The target, prefoldin subunit 6 from Babesia: MEALVVEVNALRQQYRDVAAAHSQLLTQQNECTTELEILEDDAKIYKSTGPILTTQSKSDAMMTITKRMEYIAAELEKKSDAMTSLQKSIEDKCRKLDASSAQQNIARSN

The starting design, an 84-residue minibinder: GPPPRTIWLNLTADEREVLASLGLIITYFPAKDGRPARLRLLALPPDDDDDDDDPFRFALRPRAITPELIRKIFDAIEADEAAQ

Predicted structure:
């Protein structure tokens, strides 16, 4: 009984951690989307490498940001799948906990 | 098209460490329609290595990019753009 409760609480903490990471990825996705819109203006692009700034074409900058967005989308999918799996595991263990507790109470009443 | 231009920044040791740990895409918006020139910064992953042991690597909060560092970047870019 108490071991199962500890497992459920550990899974709930894990869910919260994954959900926080998912929320941060959504924020970064929005930042990348905004940056792509801005790159269609008359802006000039530079990339830093240590103490060096290098001019970068808009097409190269868009490619870099698009590649980052593809990575973020893949990570969002992984986090969503993990959250769904954790929620299902928590639900199943809670169901076992409720069944075990009810069975134990019946045995004690007898 | 024309070859990429390079600009060397005159950085303190702390500033050099910050930019060694980060890659930035810096978008410079020239002064236009009575609005002053401005910058926008987007942090990149630190390098090109496929390091997949930490999924929060791309969620890195940039180390504090000080107003002094931003001023150095801005002045360097404005000097480069003026030379074009």
């Amino acid at each position: 009984m108490e071991a199962l409760v500890v497992e459920v609480n550990a899974l709930r903490q894990q869910y919260r951690d994954v959900a926080a990471a998912h929320s941060q990825l959504l924020t970064q996705q929005n930042e990348c989307t905004t940056e792509l819109e801005i790159l269609e203006d008359d802006a000039k692009i530079y990339k830093s490498t240590g103490p060096i700034l290098t001019t970068q074409s808009k097409s190269d900058a868009m490619m870099t940001i698009t590649k980052r967005m593809e990575y973020i989308a893949a990570e969002l999918e992984k986090k969503s799948d993990a959250m769904t799996s954790l929620q299902k595991s928590i639900e199943d263990k809670c169901r076992k906990l409720d069944a075990s507790s009810a069975q134990q109470n019946i045995a004690r009443s007898n | 098209g024309p070859p990429p231009r390079t600009i060397w920044l005159n950085l303190t040791a702390d500033e050099r460490e910050v930019l060694a740990s980060l890659g930035l895409i810096i978008t410079y918006f020239p002064a236009k329609d009575g609005r002053p020139a401005r910058l926008r910064l987007l942090a990149l992953p630190p390098d090109d290595d496929d390091d997949d042991d930490d999924p929060f690597r791309f969620a890195l909060r940039p180390r504090a990019i000080t107003p002094e560092l931003i001023r150095k970047i801005f002045d360097a870019i404005e000097a480069d753009e003026a030379a074009q």

The site combined a strand region of the target (K44 to T55) with neighboring helices bearing E35, I38 and R68. The binder's first strand paired with the target's P51 to T55, and its second with K44 to S48, while its second helix rested against the target's Y46. All structures and effects described here came from comparing computed models, and none was measured.

## Trial 1: positions 9, 28 and 80

With L9→P + Y28→W + D80→E engineered into the binder, the target was predicted to find it a looser partner. The binder's L9 had made a backbone hydrogen bond to the target's P51 and touched P51 and L53. Proline, which lacks an amide hydrogen, kept none of this, plausibly weakening the strand pairing. W28 shifted its side-chain contact from the target's K44 to Y46, and E80 lost the hydrogen bond to Y46.

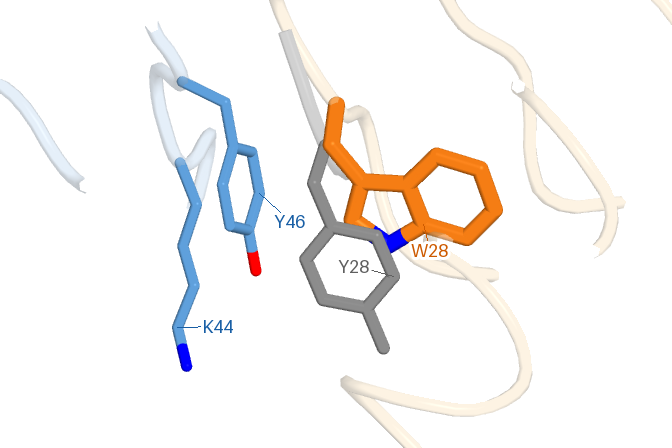
Y28→W beside the target's K44 and Y46, with the old side chain gray, the new one orange and target residues blue. Each close-up shows one of several predicted models, with close polar atoms joined by dashes; a bond that most other predictions lack is treated as absent in the text.

## Trial 2: positions 8, 28 and 80

When W8→T + Y28→F + D80→E was introduced, the predicted verdict for binding was no change. Threonine only grazed the target's P51 and I52, which tryptophan had covered, and E80 again lost its bond to Y46. F28 preserved both backbone and side-chain contacts with the target's K44, suggesting that the tyrosine hydroxyl was dispensable. The starting design remained the parent sequence, the best so far and the basis for further substitutions.

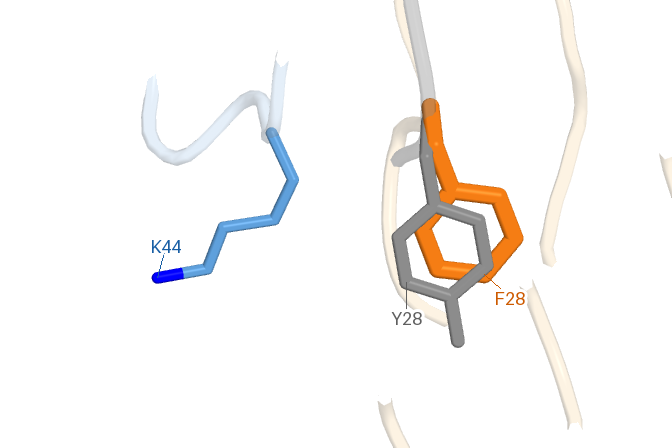
Y28→F beside the target's K44.

## Trial 3: positions 26, 40 and 58

The I26→R + R40→Q + F58→W variant's affinity was estimated to be far lower than that of the parent sequence. No reliable bound arrangement emerged, so new contacts could not be read. In the binder's second strand, I26 had both paired with and leaned against the target's Y46, while R40 had touched I38. Forcing a charge into the nonpolar position 26 was a plausible cause, though it was not tested alone.

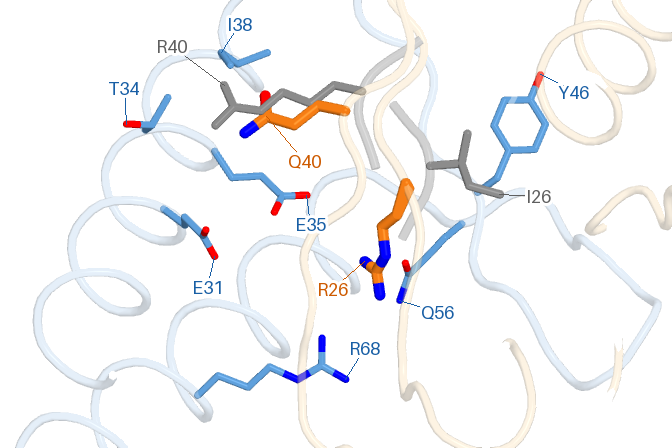
I26→R and R40→Q, with target residues including E35, I38 and Y46.

## Trial 4: positions 7, 11 and 32

When I7→R + L11→R + K32→G was modeled, the complex was destabilized. R7 kept the backbone bond to the target's L53 but lost isoleucine's hydrophobic contacts with Y46 and L53, a patch probably ill suited to a charge. R11 still touched the target's P51, whereas G32 gave up a salt bridge to D42. Either loss could have contributed.

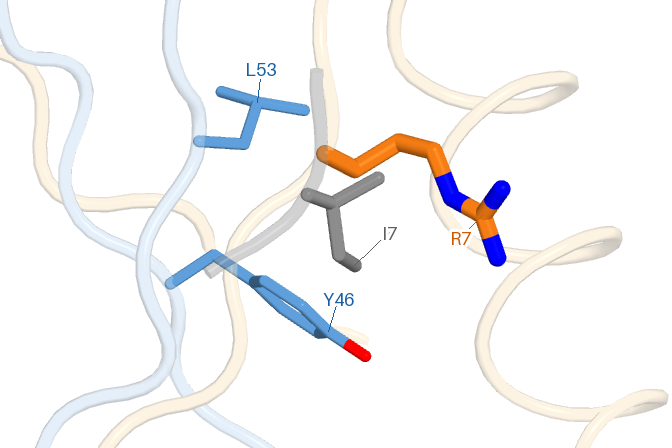
I7→R beside the target's Y46 and L53.

## Trial 5: position 77

For the binder carrying I77→R, predicted association was disfavored relative to the parent sequence. From the binder's second helix, isoleucine had nestled against the target's Y46 and L53. Arginine hydrogen-bonded to Y46 but left L53 and brought its positive charge near the target's K44. The binder's D80 and E81 also lost their bonds to Y46, so repulsion and a disturbed polar network probably outweighed the new bond.

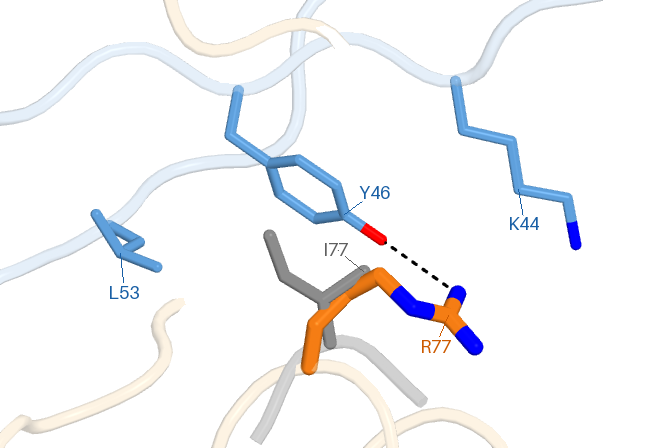
I77→R among the target's K44, Y46 and L53.

## Trial 6: position 24

The modeled interface after L24→M was plausibly as stable as before. This residue in the binder's second strand held the target's S48 through backbone hydrogen bonds, which methionine made just as leucine had. The parent sequence was retained.

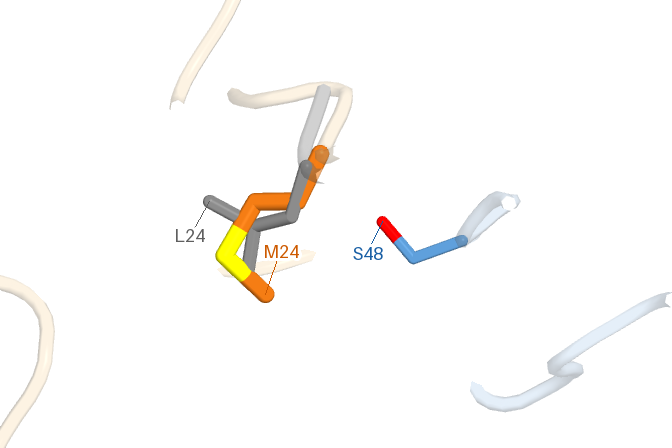
L24→M beside the target's S48.

## Trial 7: positions 47, 53 and 77

With D47→E + D53→N + I77→V built in, the target was predicted to find the binder a tighter partner. The longer E47 reached from a binder loop to the target's Y71, while position 53 stayed out of contact. V77 remained against the target's Y46 without adding a charge, and although it let go of L53, the binder's I26 took up that contact. The binder's L44 and P45 also engaged the target's R68. No single substitution could be credited, and all three entered the parent sequence.

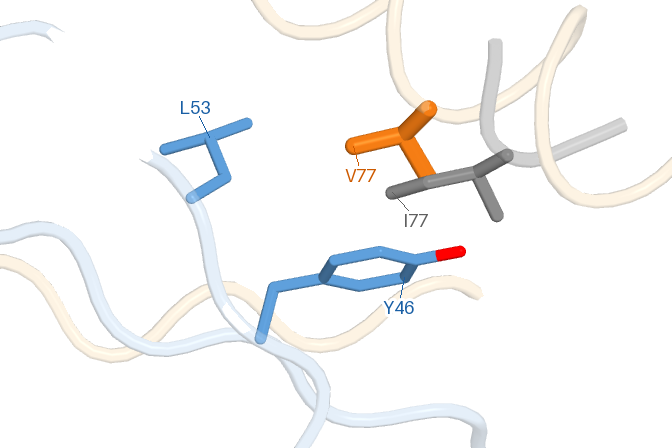
I77→V beside the target's Y46 and L53.

## Trial 8: positions 29, 40 and 58

The computed verdict on F29→L + R40→H + F58→L was improved binding. L29 kept the target's A43 but released I38. H40, in the third strand, replaced a salt bridge to the target's E35 with a hydrogen bond, and L58 left A21. Meanwhile the binder's T27 gained contact with the target's I38 and L39. Smaller side chains may have let the strands settle closer, but the contacts did not clearly explain the gain. This variant became the parent sequence.

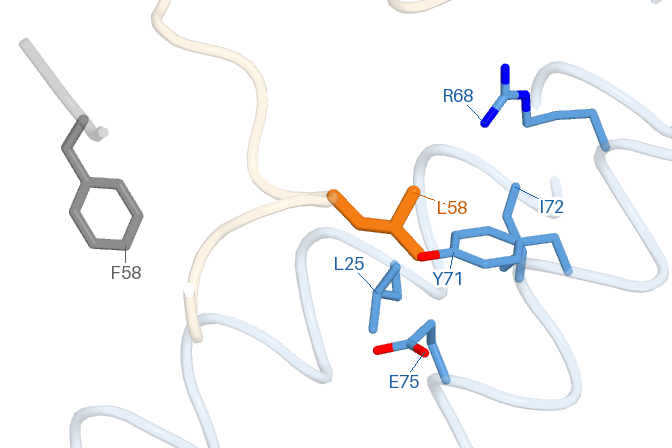
F58→L, with the old binder laid onto the new pose, near target residues including L25, R68 and Y71.

## Trial 9: position 46

The P46→A variant's affinity was estimated to be close to that of the parent sequence. Neither residue at this binder loop position made lasting contact with the target. The bond from the binder's H40 to the target's E35 disappeared at no evident cost, and the substitution was not kept.

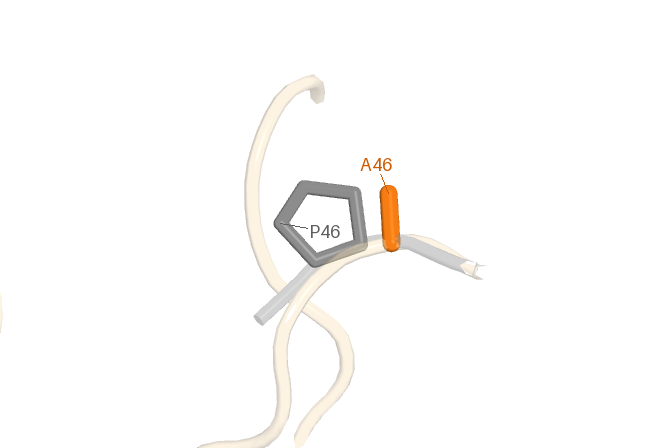
P46→A, with no target residue close enough to be drawn.

## Trial 10: position 8

When W8→R was modeled, the stability of the complex was essentially unaffected. Arginine still lay along the target's I52, though both it and the binder's L9 lost side-chain contact with P51. As threonine had hinted, this first-strand position seemed not to need a large ring. The parent sequence kept W8.

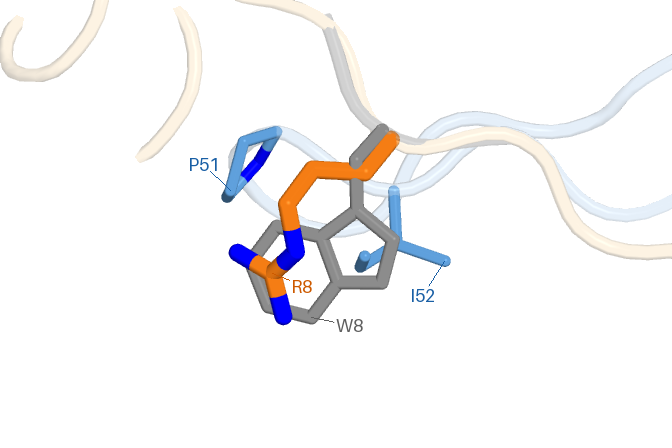
W8→R beside the target's P51 and I52.

## Trial 11: position 47

For the binder carrying E47→Y, predicted association was on par with the parent sequence. The glutamate, which by then formed a salt bridge with the target's K47, gave way to a ring resting on the target's Y71. One contact apparently compensated for the other, and E47 stayed.

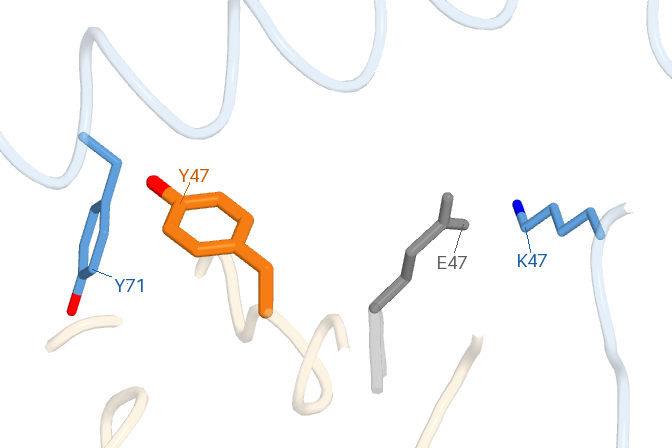
E47→Y with the target's K47 and Y71.

## Trial 12: positions 9, 42 and 81

The modeled interface after L9→S + L42→F + E81→D was plausibly less stable. Like proline earlier, serine lost all of L9's contacts with the target's P51 and L53, pointing to a role for the hydrophobic side chain in seating this loop. F42 touched the same target residues as leucine: E31, C32, E35 and I65. D81 traded a hydrogen bond to the target's Y46 for a salt bridge to K44. Position 9 was the likeliest culprit, though not an isolated one.

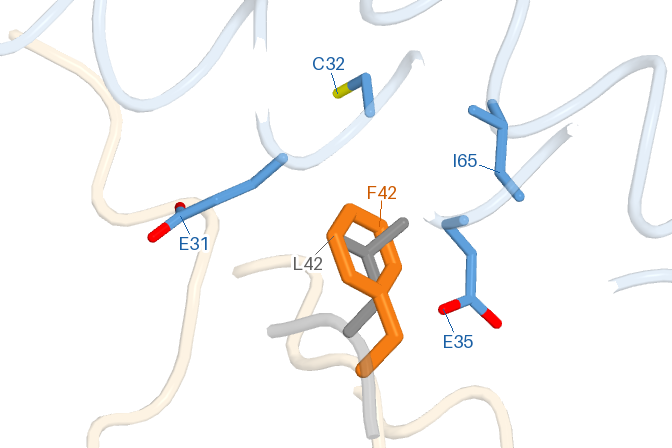
L42→F among the target's E31, C32, E35 and I65.

## Trial 13: positions 19, 24 and 44

Once L19→H + L24→Y + L44→P was engineered in, the target was expected to find the binder a looser partner. H19, in the first helix, still touched the target's G50. Y24 retained the backbone bonds to the target's S48 but lost the side-chain contact that leucine made in this parent sequence, and P44 largely withdrew from the target's R68. Proline may also have distorted the binder's third strand.

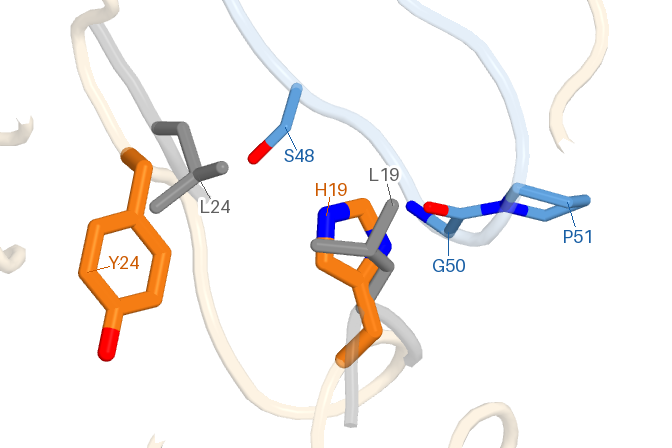
L24→Y and L19→H near the target's S48, G50 and P51.

## Trial 14: position 23

When G23→D was introduced, the predicted verdict for binding was improvement. Glycine, in the binder's second strand, had only brushed the target's S48. Aspartate formed a salt bridge with the target's R68, and the binder's L44 and P45 gained contact with the target's Q28. Pairing a negative charge with that arginine probably outweighed small losses around the target's S48 and G50. D23 joined the parent sequence.

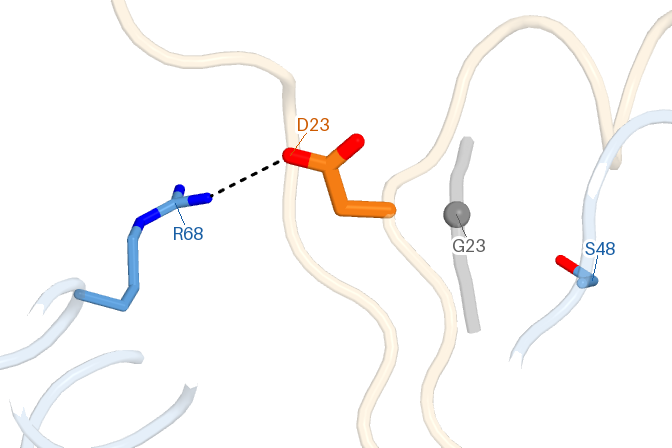
G23→D with the target's S48 and R68.

## Trial 15: positions 22, 24 and 28

The affinity of the L22→V + L24→P + Y28→Q variant was estimated to be lower than that of the parent sequence. Position 22 had no stable contact either way. P24, unable to donate a backbone hydrogen bond, lost the pairing with the target's S48. The binder's Q28 stayed paired with the target's K44 but no longer lay against it as tyrosine had. Both changes plausibly loosened the second strand.

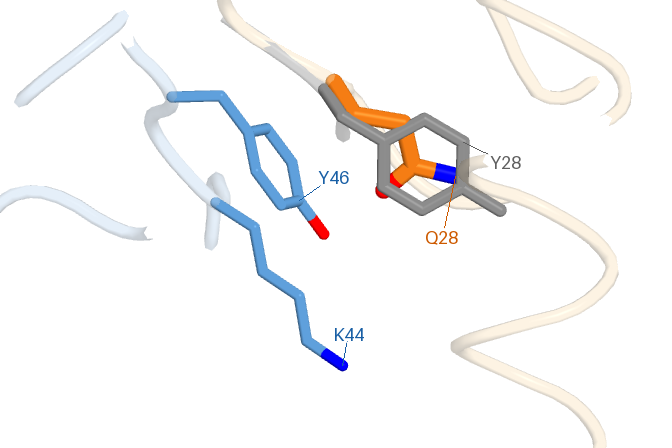
Y28→Q beside the target's K44 and Y46.

## Trial 16: positions 8, 28 and 44

Modeling W8→R + Y28→Q + L44→M gave a destabilized complex. The binder's R8 again left the target's P51, and glutamine at 28 again lost side-chain contact with K44. M44 kept the target's R68 but not its Q28. Because W8→R alone had been neutral in an earlier parent sequence, suspicion fell on the other two substitutions.

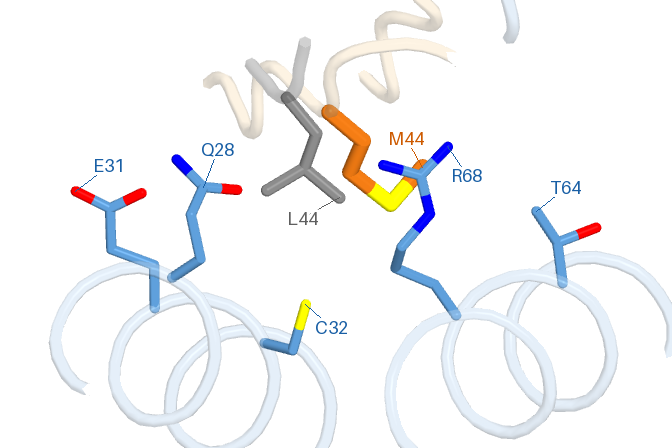
L44→M among target residues including Q28, T64 and R68.

## The final design and its lessons

The best design came from trial 14 and carried G23→D + F29→L + R40→H + D47→E + D53→N + F58→L + I77→V. It was predicted to bind far better than the starting design, with a confidently modeled interface.

Its sequence: GPPPRTIWLNLTADEREVLASLDLIITYLPAKDGRPARLHLLALPPEDDDDDNDPFRLALRPRAITPELIRKIFDAVEADEAAQ

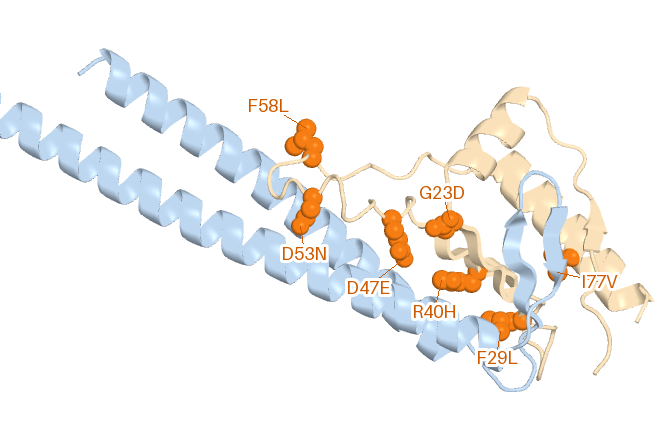
The final complex, with the target pale blue, the binder pale orange and side chains that differ from the start as orange spheres.

The predictions favored a binder that paired its backbone with the target's K44 to S48 and P51 to T55, and covered Y46, P51 and L53 with aliphatic side chains: I7, L9, I26 and valine or isoleucine at 77. Tyrosine or phenylalanine at binder position 28 suited the target's K44. On the helical side, the clearest preference was aspartate at 23, opposite the target's R68, with leucines at 42 and 44 resting against the helices. Binder positions 8, 46 and 47 tolerated the replacements tried singly.

The predictions argued against positive charge at 77, near the target's K44. Less certainly, since these substitutions came in combinations, they disfavored arginine at 7 or 26, proline at 9, 24 or 44, serine at 9 and glutamine at 28.